Mutating a minibinder against a Toprim domain-containing protein

The target is a Toprim domain-containing protein from Planococcaceae.

Target sequence: MEKVIVVEGISDKTRIAPLIAEPVTILCTNGTVSATRLEEMLLPFEGQDIIILVDADASGDKLRKLIKREFPEARHFHIDRSYKEVATTPLRKLIDVLIAADVRVLNPVAGND

Starting binder sequence: NLNPGALDQYLRQNPKIRRKFNQVMSIFMGAPPEESPEMDKLFEEFLMVAYQMGMNPGDKKLEKRFEELYKEFMSKYGQ

All structures and outcomes here are computed, so statements about binding describe the modelled interface and have not been tested by experiment.

The first mutant, R12F, leaves predicted binding about the same. Position 12 lies in the binder's first helix, and neither arginine nor phenylalanine makes a lasting contact with the target there. The starting design remains the current lead.

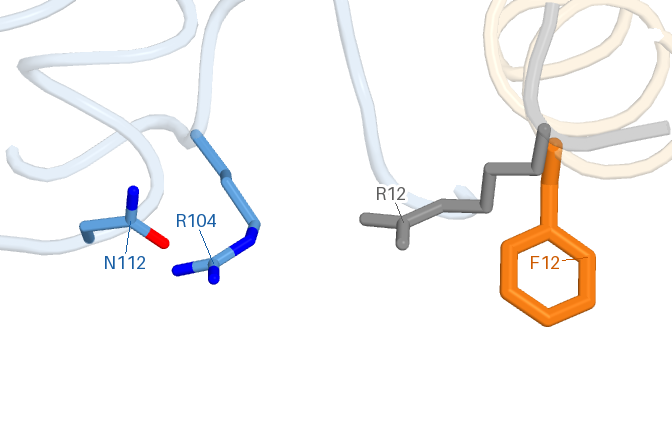
Binder mutation R12F near target R104 and N112, with the old side chain in gray, the new one in orange and target residues in blue. Only one of the repeated predictions is pictured each time, with dashes for its possible hydrogen bonds; only those that persist from model to model count as bonds in the text.

P33R also makes no appreciable difference to predicted binding. The proline, in the binder's third helix, only grazes target R92 and K93, whereas arginine forms a salt bridge with target D96. An added charge pair need not help, perhaps because exposed charges are already well satisfied by water.

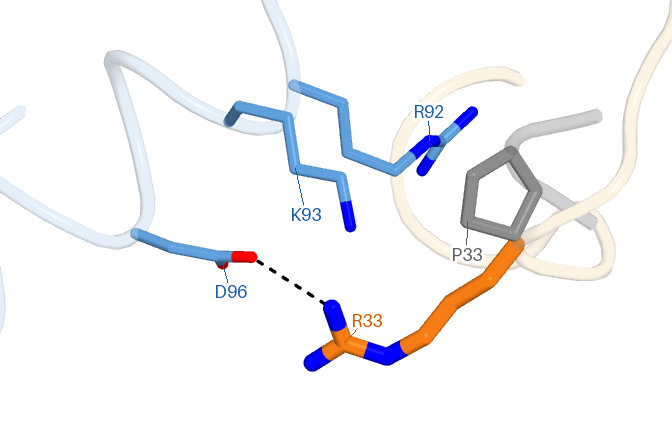
Binder mutation P33R with target R92, K93 and D96.

Combining R12Q, E38G and E45R is predicted to be neutral. None of these positions, in the first and third helices, holds a steady contact with the target before or after, which probably explains why even a charge reversal is tolerated.

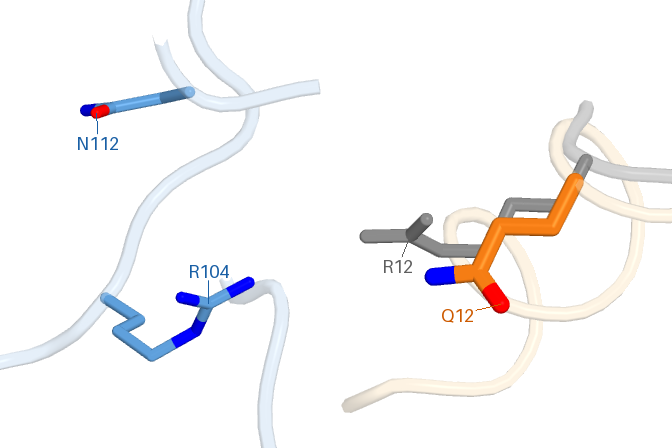
Binder mutation R12Q near target R104 and N112.

With A31N, predicted binding is again essentially unchanged. This loop residue hydrogen bonds to target R92 through its backbone, which asparagine does just as alanine did. None of the mutations so far is carried forward.

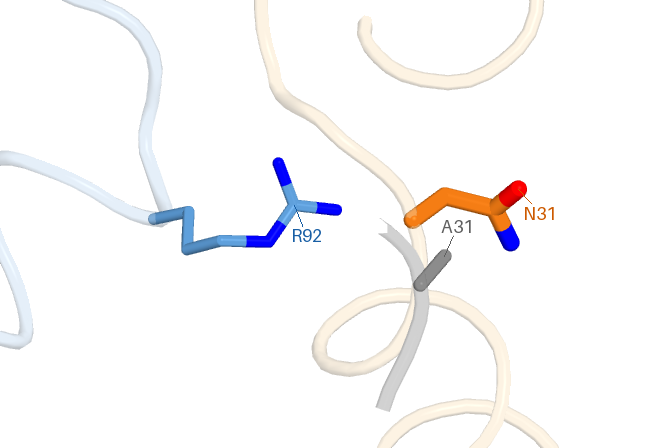
Binder mutation A31N with target R92.

The pair F28D and P32L gives a large predicted loss. In the current lead, F28 of the second helix rests against target R92 and hydrogen bonds to it through the backbone, while loop residue P32 just brushes it. The mutant cannot be placed on the target with confidence. Aspartate might seem a good partner for arginine, but it removes a broad nonpolar surface, and replacing proline may also loosen the loop. Either could be responsible.

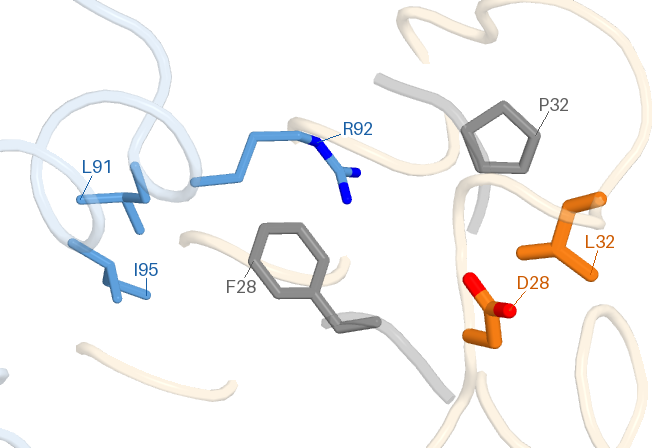
Binder mutations F28D and P32L, overlaid on the earlier design's pose, with target L91, R92 and I95.

A mutant carrying G5D, L7F and R12N in the first helix is predicted to weaken binding. The backbone hydrogen bond between binder G5 and target I20 gives way to contact between the aspartate and target P23, and binder P4 loses target I26. F7 lies against target L106, as leucine did. Since position 12 has tolerated other substitutions, the cost more likely arises at 5 or 7.

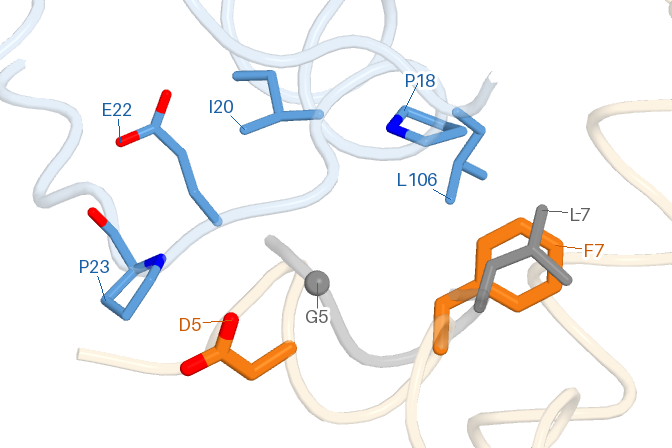
Binder mutations G5D and L7F with target P18, I20, E22, P23 and L106.

F28M produces a predicted gain. Methionine preserves both the backbone hydrogen bond and the packing with target R92, and nearby binder M25 now reaches target L106. A flexible nonpolar chain may fit along the arginine more easily than a rigid ring, letting the second helix settle against the target. This mutant becomes the current lead.

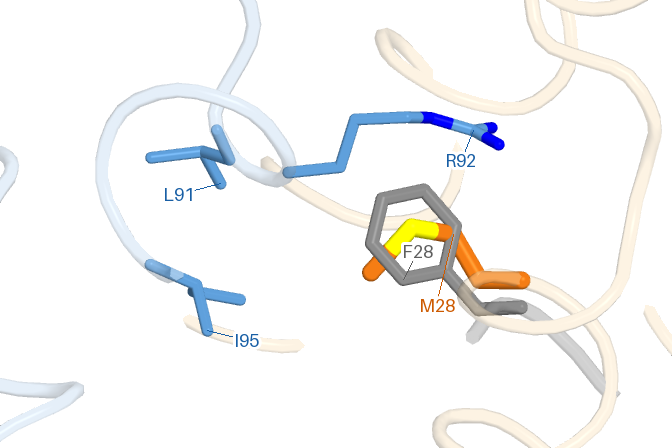
Binder mutation F28M with target L91, R92 and I95.

Adding P4A and N22Q has no clear effect on predicted binding. In the first helix, alanine keeps the proline's contacts with target I20 and V24 but gives up A17 and I26. In the second, glutamine reaches further than asparagine, hydrogen bonding to the backbone of target N107 and V109 and lying against P108. Binder P33 also meets target R92. The gains and losses may cancel, and neither mutation is kept.

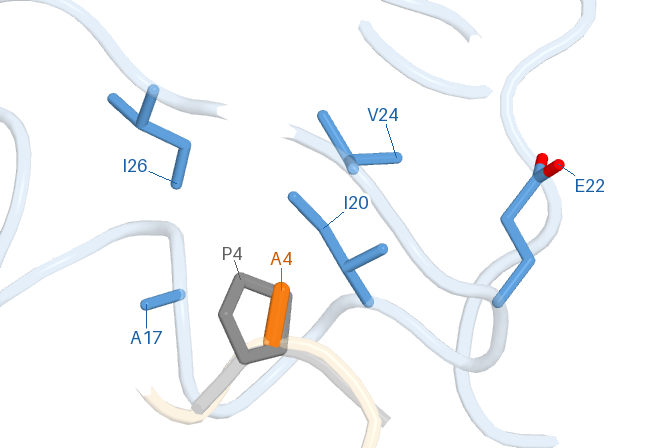
Binder mutation P4A with target A17, I20, E22, V24 and I26.

The mutant with F21W, Q23A and Y51L is less likely to bind, by the model. In the second helix, W21 retains the contact with target L106, and position 23 stays clear of the interface. In the third, L51 still touches target P18. The changes show up elsewhere: binder M25 gains target I95, but binder M28 loses its hydrogen bond to target R92, and binder L2 and L47 lose target K13 and L19, respectively. A larger ring at 21 or a smaller side chain at 51 may disturb the seating of the helices.

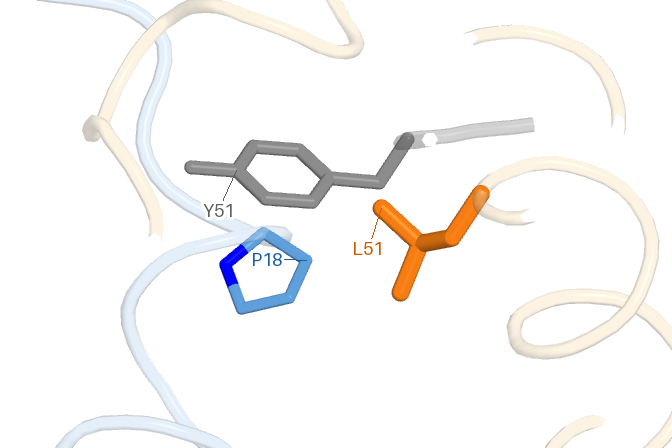
Binder mutation Y51L with target P18.

Together, L7Y, L11I and E44D are predicted to diminish binding sharply. Y7 keeps target L106 and adds packing and a hydrogen bond to the backbone at target P18, while I11 loses the leucine's faint contact with L106. D44, in the third helix, retains the salt bridge with target R15 and contact with L91. Despite some new contacts elsewhere, binder M28 and A31 both lose their backbone hydrogen bonds to target R92, and binder L47 leaves target P18. The bulkier tyrosine or shorter acid may pull the binder out of register.

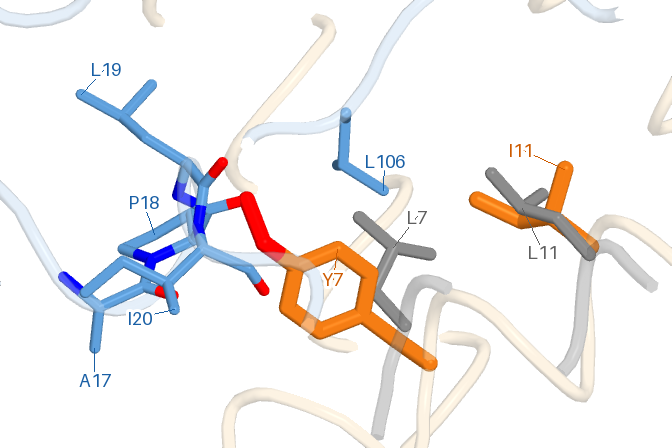
Binder mutations L7Y and L11I with target A17, P18, L19, I20 and L106.

The combination of G5A, D8E and M29L is predicted to strengthen binding. The binder shifts on the target, and position 5 gives up its backbone hydrogen bond to target I20, so that bond is evidently dispensable. E8 trades the aspartate's contacts with target A21 and L106 for a salt bridge with R104. L29, in the second helix, stays on target I95 but leaves R92. Binder L2 moves from target K13 and T14 to P18, binder P4 moves from target I20 to A21, and binder L11 gains target V109. Alanine's helix preference, glutamate's reach and leucine's shape could each contribute. All three mutations enter the current lead.

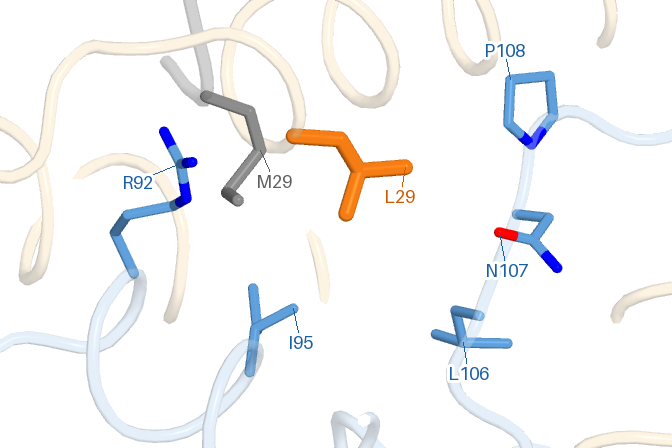
Binder mutation M29L with target R92, I95, L106, N107 and P108.

N22S alone brings a predicted loss. In the current lead, N22 lies against target P108 and hydrogen bonds to the backbone of V109. The shorter serine bonds to the backbone of P108 instead. Although binder L29 gains target P108, binder L11 and R18 lose target V109, and R18 also loses G111. Serine may be too short to hold this target loop in the same arrangement.

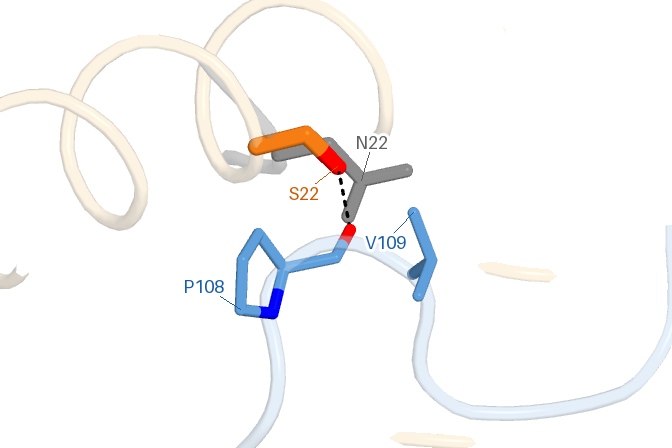
Binder mutation N22S with target P108 and V109.

Pairing N22Q with S36E is predicted to weaken binding. Glutamine touches target P108 and V109 but lacks the asparagine's hydrogen bond. Binder L7 gains target L106, while binder L11 and R18 again lose their hold on the target loop. Position 36, in the third helix, has no steady contact as either residue. The loosened loop may explain the result, but an indirect effect of the added charge cannot be excluded.

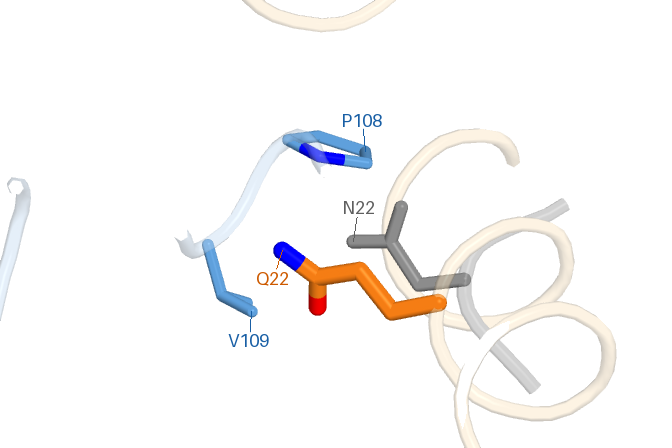
Binder mutation N22Q with target P108 and V109.

A large predicted loss follows from N22R and L29A. No reliable binding arrangement emerges, so only the old contacts offer clues. Arginine may be too bulky for the asparagine's place beside target P108 and V109, and alanine offers little of the nonpolar surface that leucine laid against target I95.

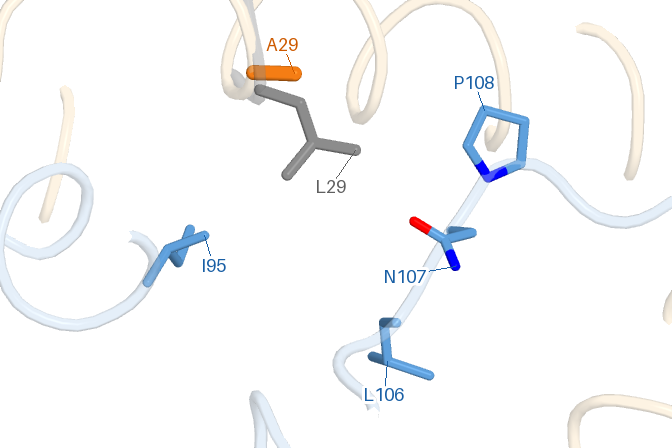
Binder mutation L29A, overlaid on the earlier design's pose, with target I95, L106, N107 and P108.

With R18A and Y51I, the design is far less likely to bind, by the model. Binder R18, in the second helix, had rested on target V109 and G111. Binder Y51 had covered target P18 and L106 while hydrogen bonding to the P18 backbone. The mutant's position on the target is uncertain, but alanine lacks arginine's reach, and isoleucine supplies neither tyrosine's ring nor its hydroxyl.

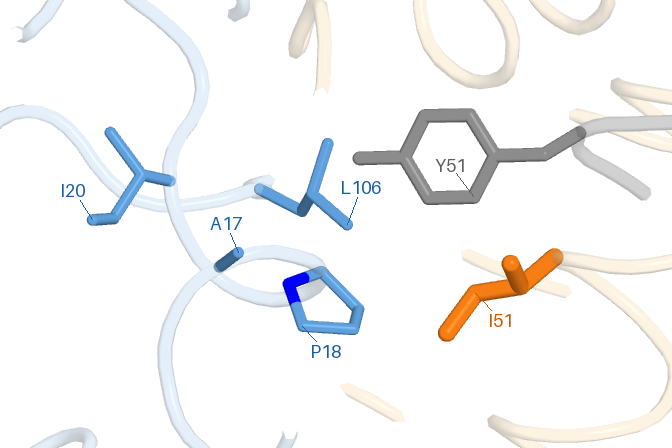
Binder mutation Y51I with target A17, P18, I20 and L106.

R18Q with E44K is also predicted to diminish binding greatly. Q18 only skims target V109, which binder L11 loses as well. K44 forfeits the salt bridge with target R15 and the contact with L91, merely grazing T14. New contacts from binder L7 and F21 to target L106 do not compensate. A positive charge near target R15 is a plausible cause, though the mutation at 18 may share the cost.

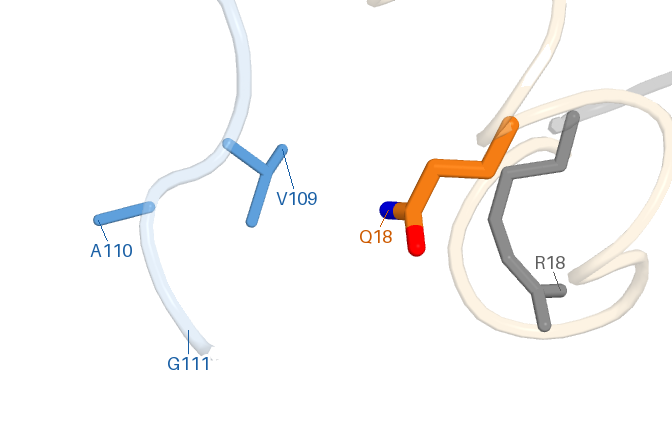
Binder mutation R18Q with target V109, A110 and G111.

Introducing E8Q, A31R and F43N results in a predicted loss. Neutral Q8 cannot keep the salt bridge with target R104. R31 loses the backbone hydrogen bond to target R92, possibly through repulsion between like charges. In the third helix, polar N43 scarcely reaches target L91, which phenylalanine had covered. Binder Y51 gains a hydrogen bond to the backbone of target I20, but binder M28 and L47 lose target L91 and L106, respectively. Any of the three mutations could contribute, and the current lead stands.

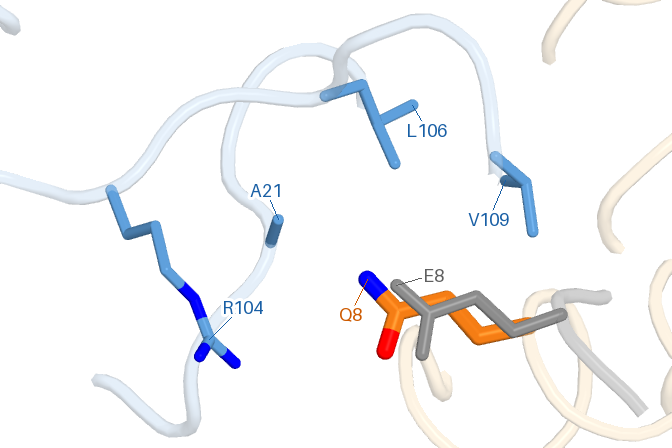
Binder mutation E8Q with target A21, R104, L106 and V109.

N22Q combined with M25Y is predicted to boost binding. Q22 stays against target P108 and now hydrogen bonds to the backbone of both P108 and V109. One helical turn along, Y25 keeps the methionine's contacts with target L106 and P108, extends to I95 and hydrogen bonds to the L106 backbone. Binder L7, F21 and M28 gain target L106, P108 and R92, respectively, while binder L11 loses target V109. Tyrosine suits a site where nonpolar side chains border an accessible backbone. Because N22Q brought no gain in its earlier pairings, M25Y may matter more, but it is not tested alone. Both are kept.

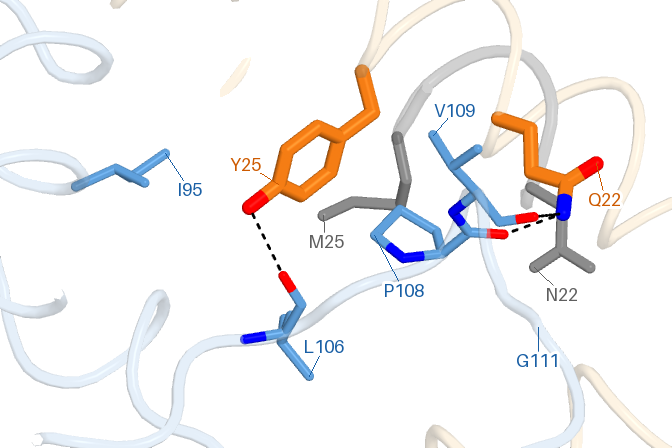
Binder mutations M25Y and N22Q with target I95, L106, P108, V109 and G111.

This mutant is the best design overall. It carries G5A, D8E, N22Q, M25Y, F28M and M29L, which together give a large predicted gain over the start and a confidently modelled interface.

Final binder sequence: NLNPAALEQYLRQNPKIRRKFQQVYSIMLGAPPEESPEMDKLFEEFLMVAYQMGMNPGDKKLEKRFEELYKEFMSKYGQ

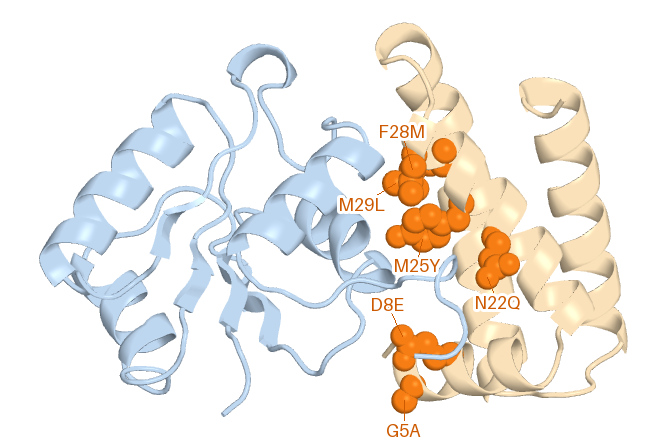
The whole final complex, with the target in pale blue, the binder in pale orange and side chains that differ from the start as orange spheres.

For this target, the predictions favor a nonpolar core edged with hydrogen bonds to the backbone. On the binder's second helix, they favor tyrosine at 25, spanning target I95, L106 and P108, paired with glutamine at 22 to bond to the target loop. Flexible, nonpolar methionine at 28 suits target R92, which also bonds to the backbone of binder residue 31, and leucine at 29 covers target I95. On the third helix, they favor F43 against target L91, the acids D40 and E44 facing target R15, and L47 and Y51 over target P18 and L106. On the first helix, L7 and E8 rest on target L106, so glutamate's salt bridge with target R104 is not a constant feature. Binder positions 12, 38 and 45 appear tolerant of change.

The predictions disfavor serine at binder position 22. With less certainty, since these mutations come in combinations, they also argue against aromatic rings at 7, shorter side chains at 18, aspartate at 28, alanine at 29, a polar residue at 43, a positive charge at 31 or 44, and aliphatic replacements for Y51. A new salt bridge or hydrogen bond is not enough by itself for a predicted gain, and seems most useful when the surrounding packing holds.